A phenylalanine on a loop, beside a helical surface rich in alanine and glycine, was the most distinctive residue of this site on cytokinin riboside 5'-monophosphate phosphoribohydrolase from Veillonellaceae. A 64-residue minibinder was edited against it, and each candidate was compared with the baseline, the best design up to that point. All structures and binding effects described here were model predictions, and experiments might show something different.

Target sequence: MTTYKNITVYCGSHFGNDGAFASLAARLGEALGKGGFHMIYGGGTVGLMGLAADAAMAAGGRVTGIIPRVFIEKEQAHRGITELLEVPDMVTRKQTLIESGDAFIVLPGGIGTLEELADTFSHYRIYAAPGSRPPILIANIDGIYDPLKVLFQNWLALGFIEKEDLSSIHFCSSLEEIMKILEK

Starting binder sequence: MVEQAIDLMAQLADLKEKHRRAGDEPRYQFARASLMFLEYLYDNPHLITAPDLDIVREFIAKLR

At the start, the binder's second helix ran from P26, against target M57 and A58, to F37 and Y40, against the target's loop phenylalanine, F15. Between them, binder F30 and A33 met target L51 and D54. The binder's third helix added nonpolar contacts through I55 and F59, and a salt bridge from K62 to target E30.

## Candidate 1: Q29N

Q29N, in the second helix, was predicted to improve binding greatly. The glutamine had rested against target D54 and H78, whereas asparagine, one methylene shorter, only grazed these residues and G80. Farther along, binder Y40 gained contact with target G16. The shorter amide may have relieved crowding and let the helix settle, although the contacts alone did not explain so large a gain. Q29N was carried forward.

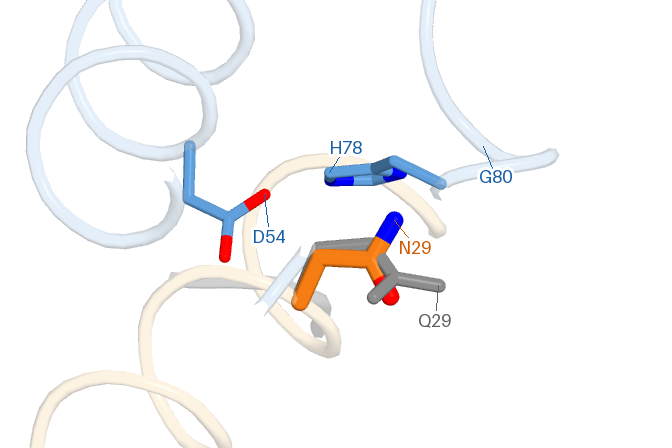
Binder edit Q29N, with the old side chain in gray, the new one in orange, and target D54, H78 and G80 in blue. These views use one predicted model apiece and draw its polar contacts as dashes; the text follows the consensus of the predictions, so the two can differ.

## Candidate 2: L47M+F59I

The pair L47M+F59I came out far behind in the prediction. In a binder loop, L47 had touched target N17, but methionine found no lasting partner. In the third helix, F59 had covered target A26 and L51, while isoleucine scarcely reached A26. Binder F30 picked up target A58, apparently too little to compensate. Either edit could have caused the decline, and neither was kept.

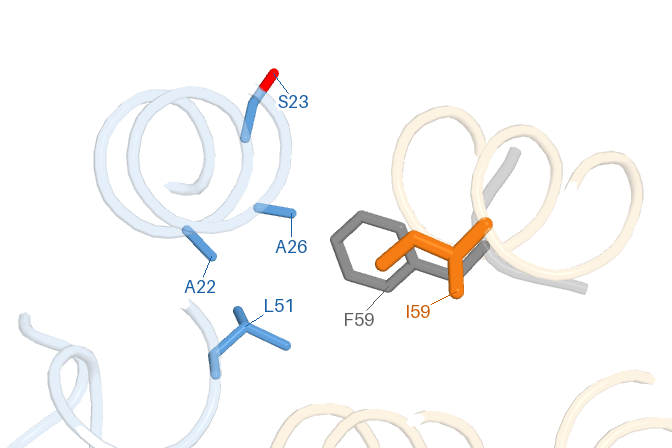
Binder edit F59I with target A22, S23, A26 and L51.

## Candidate 3: A33L

With A33L, the design was expected to be a much weaker binder. Alanine, midway along the second helix, had fitted against target L51 and D54. Leucine kept L51 but left D54 for target F15 and G50. Meanwhile, binder F30 lost target A55, and binder Y40 lost its contact with target G16, including a backbone hydrogen bond. The extra bulk probably wedged the helix away from its neighboring contacts, and the baseline stayed as it was.

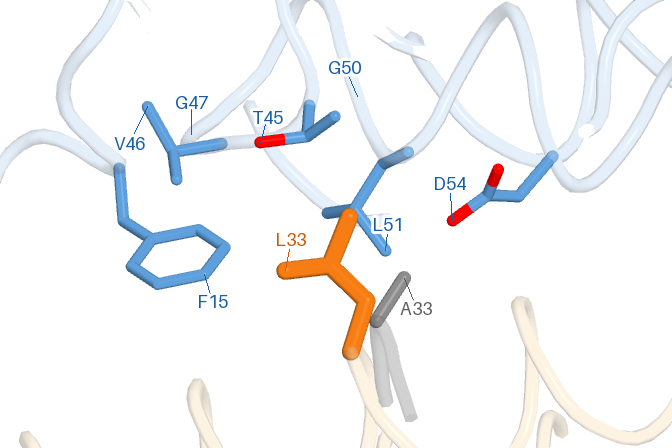
Binder edit A33L among target residues including F15, G50, L51 and D54.

## Candidate 4: F30S

F30S was predicted to destabilize the complex severely. From the second helix, the phenylalanine had spread over target A26, L51, D54 and A55. With serine, the binder could not be placed reliably, so its new contacts were unknown. Small alanines leave room for a broad ring to lie close to a helix, and a short polar side chain presumably could not fill that space. F30 was retained.

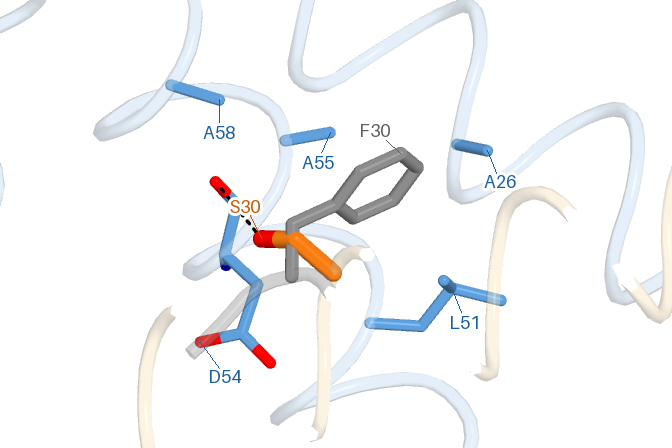
Binder edit F30S facing target A26, L51, D54, A55 and A58.

## Candidate 5: A33S

A33S came out ahead in the prediction. Serine preserved alanine's contacts with target L51 and D54 and added a hydrogen bond to D54, while binder F30 extended to target A58. A hydroxyl is a good donor for a carboxylate, and serine seemed to supply one without the crowding suspected for leucine. The edit joined Q29N in the baseline.

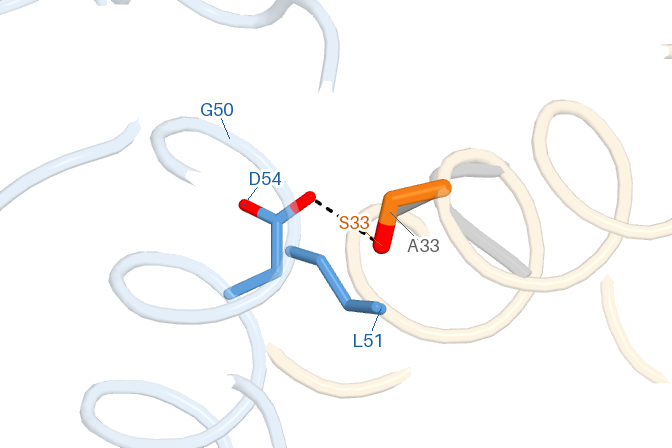
Binder edit A33S beside target G50, L51 and D54.

## Candidate 6: Y40H+D52N

Together, Y40H+D52N were predicted to stabilize the complex. In the second helix, histidine kept tyrosine's contact with target F15 and its hydrogen bond to the G16 backbone, though it no longer lay against G16. In the third helix, D52 had hydrogen-bonded to the backbone of target G19, which asparagine merely brushed.

These thinner contacts did not explain the gain. A smaller ring may have suited the loop, or removing a charge may have lowered the cost of shedding water, but neither edit was tested alone. Both were carried forward.

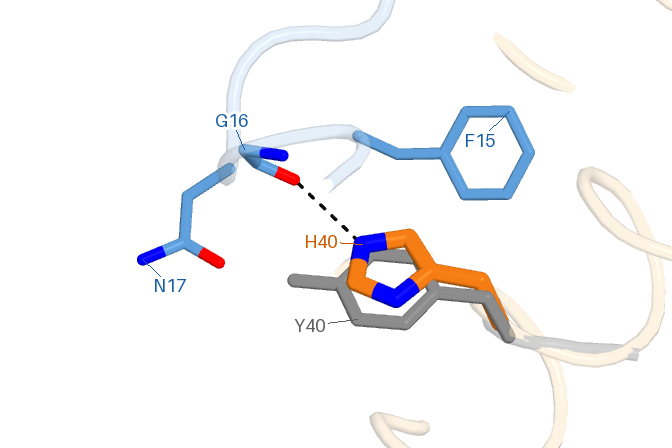
Binder edit Y40H next to target F15, G16 and N17.

## Candidate 7: P26L+N29E

P26L+N29E, both in the second helix, were predicted to impair binding sharply. Leucine touched target M57 just as proline had. Glutamate replaced asparagine's light contacts by leaning on target H78 and bringing a negative charge close to target D54. Repulsion between the carboxylates was a plausible cause, though losing proline's backbone constraint might also have mattered. The pair was dropped.

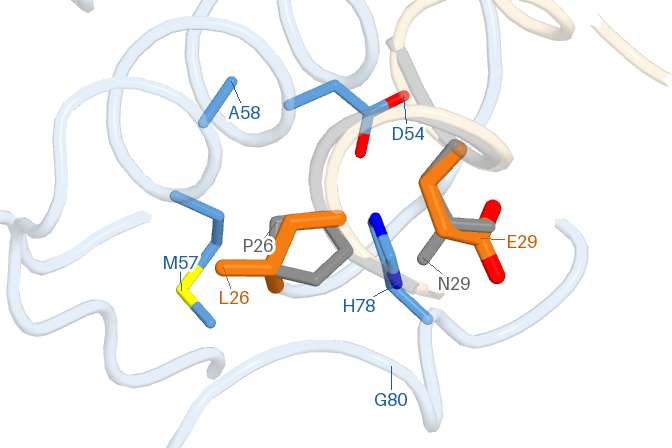
Binder edits P26L+N29E with target D54, M57, A58, H78 and G80.

## Candidate 8: P26V+F30R

The prediction put P26V+F30R behind the baseline. Valine held target M57 and added A58, but arginine kept only target A55 from the patch that phenylalanine had covered. Binder N29 gained contact with target H78, while binder S33 and K62 lost their packing against target D54 and E30, respectively. A flexible, charged side chain probably suited this largely nonpolar patch poorly, although its effect could not be separated from valine's. Neither edit was adopted.

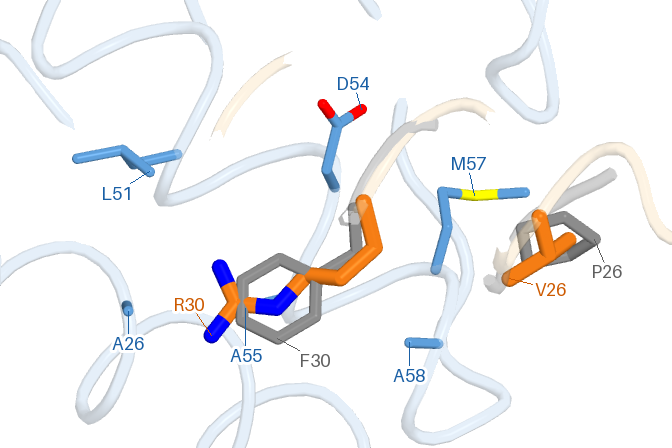
Binder edits P26V+F30R with target A26, L51, D54, A55, M57 and A58.

## Candidate 9: F37Y+F59Y

F37Y+F59Y was expected to give a weaker binder. In the second helix, Y37 still met target F15 and A22. In the third, Y59 still covered target A26 and L51, and it added a hydrogen bond to the A22 backbone. The contacts thus offered no clear reason for the decline. Burying one or both hydroxyls may have cost more than the new bond repaid. Both phenylalanines stayed.

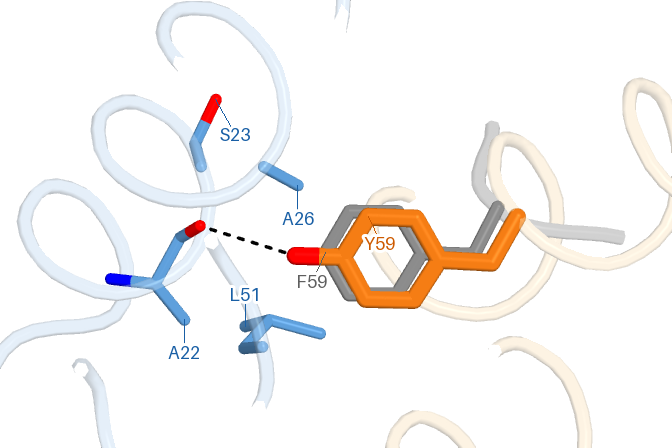
Binder edit F59Y near target A22, S23, A26 and L51.

## Candidate 10: F30I

F30I fell far behind in the prediction. Isoleucine retained target D54 and A58 but lost A26, L51 and A55. Other contacts shifted too: binder P26 traded target M57 for A58, binder N29 and F37 settled against target D54 and G19, and binder S33 and K62 lost packing against target D54 and E30, respectively. Being hydrophobic was apparently not enough here without the reach and flat shape of the ring. The edit was discarded.

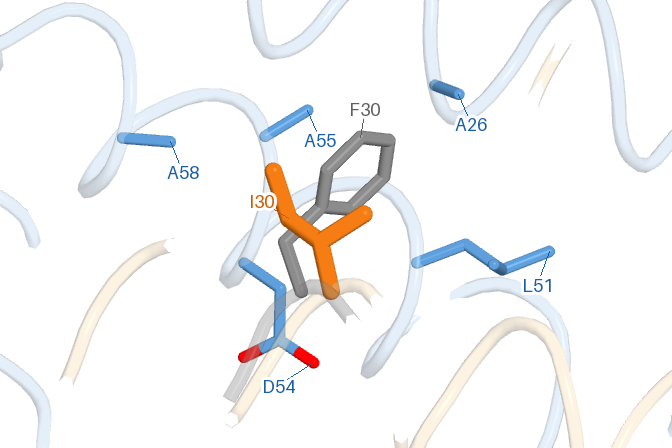
Binder edit F30I opposite target A26, L51, D54, A55 and A58.

## Candidate 11: Y28H

Y28H left predicted binding essentially unchanged. Although it sat in the second helix, this position made no persistent target contact with either ring, which probably explained its tolerance. Binder N52 formed a hydrogen bond to the backbone of target G19 without evident benefit. The baseline kept Y28.

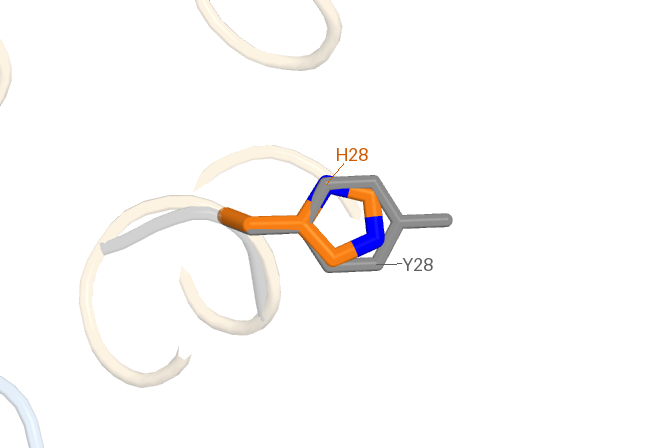
Binder edit Y28H, with no target residue close enough to be drawn.

## Candidate 12: N29R

N29R was predicted to impair binding. Where asparagine had only skimmed the target, arginine pressed against its H78 and G80. Binder P26 also gained target A58, and binder N52 bonded to the backbone of target G19. Despite the nearby target D54, arginine formed no salt bridge. Taken with glutamine and glutamate, this suggested that long side chains fitted poorly here, whatever their charge. N29 remained.

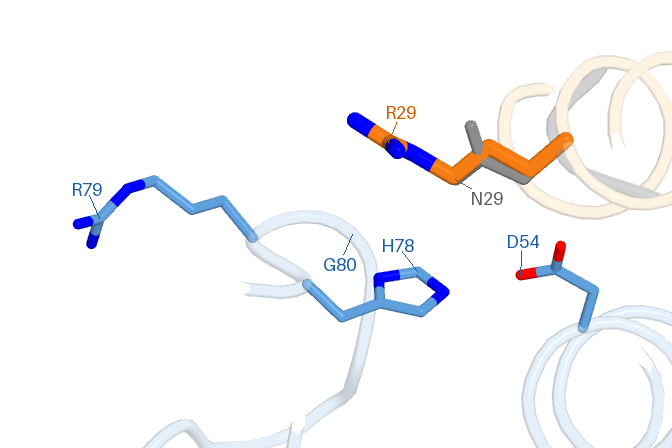
Binder edit N29R alongside target D54, H78, R79 and G80.

## Candidate 13: I55V

I55V, in the third helix, came out about level in the prediction. Valine reached target G19 and S23 as isoleucine had, so the extra carbon appeared dispensable. Elsewhere, gains such as a hydrogen bond from binder E58 to target S23 came with looser packing at binder S33 and K62. The edit was not carried forward.

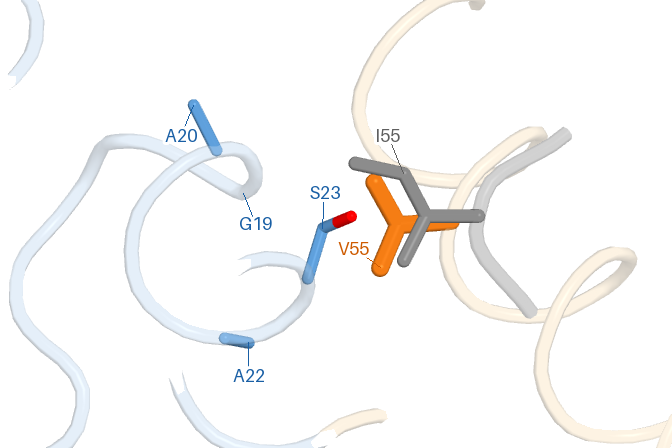
Binder edit I55V with target G19, A20, A22 and S23.

## Candidate 14: M36W

With M36W, the design was expected to bind about as well as the baseline. The second-helix methionine had touched target F15, and tryptophan kept that contact while also reaching target T45. There seemed to be room for a large ring but little reward for it, and M36 stayed.

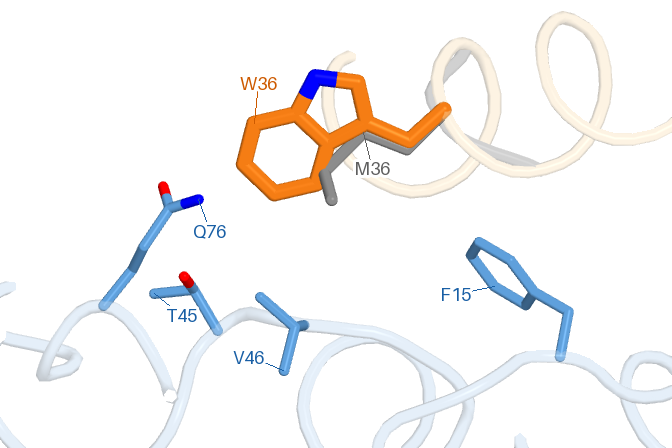
Binder edit M36W near target F15, T45, V46 and Q76.

## Candidate 15: F37S

F37S was predicted to destabilize the complex greatly. Phenylalanine had bridged the target's loop at F15 and its helix at A22, whereas serine reached only F15. A hydrogen bond from binder N52 to the backbone of target G19 did not make up the difference. Loss of the nonpolar bridge was the likely cause, and the edit was set aside.

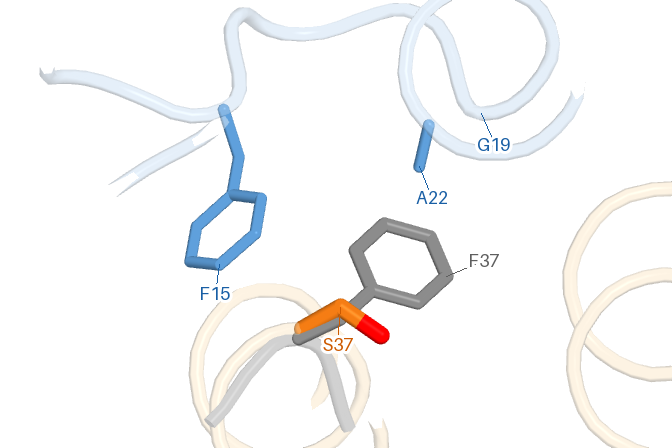
Binder edit F37S beside target F15, G19 and A22.

## The resulting design

The best design carried Q29N+A33S+Y40H+D52N and was expected to be a much stronger binder than the start.

Final binder sequence: MVEQAIDLMAQLADLKEKHRRAGDEPRYNFARSSLMFLEHLYDNPHLITAPNLDIVREFIAKLR

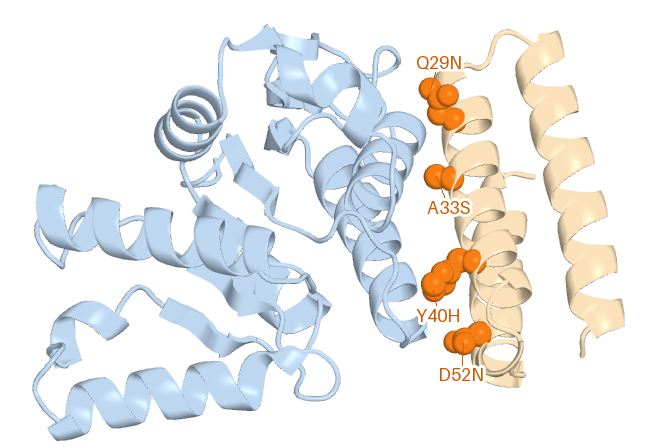
The whole final complex, with the target in pale blue, the binder in pale orange, and side chains that differ from the start as orange spheres.

The predictions favored a binder built around phenylalanines: F30 over target L51 and the surrounding alanines, F37 between target F15 and A22, and probably F59 against target A26 and L51, though it was only edited in pairs. Near target D54, they preferred compact polar side chains, with asparagine at binder position 29 and a hydrogen-bonding serine at 33. Around this core, binder H40 bonded to the backbone of target G16, and binder R32 and K62 formed salt bridges with target D54 and E30, respectively.

Binder positions 28, 36 and 55 tolerated the edits tried. The predictions disfavored removing the central rings, adding hydroxyls at 37 and 59 together, placing bulk at 33, and using a long side chain at 29, perhaps especially an acidic one facing target D54.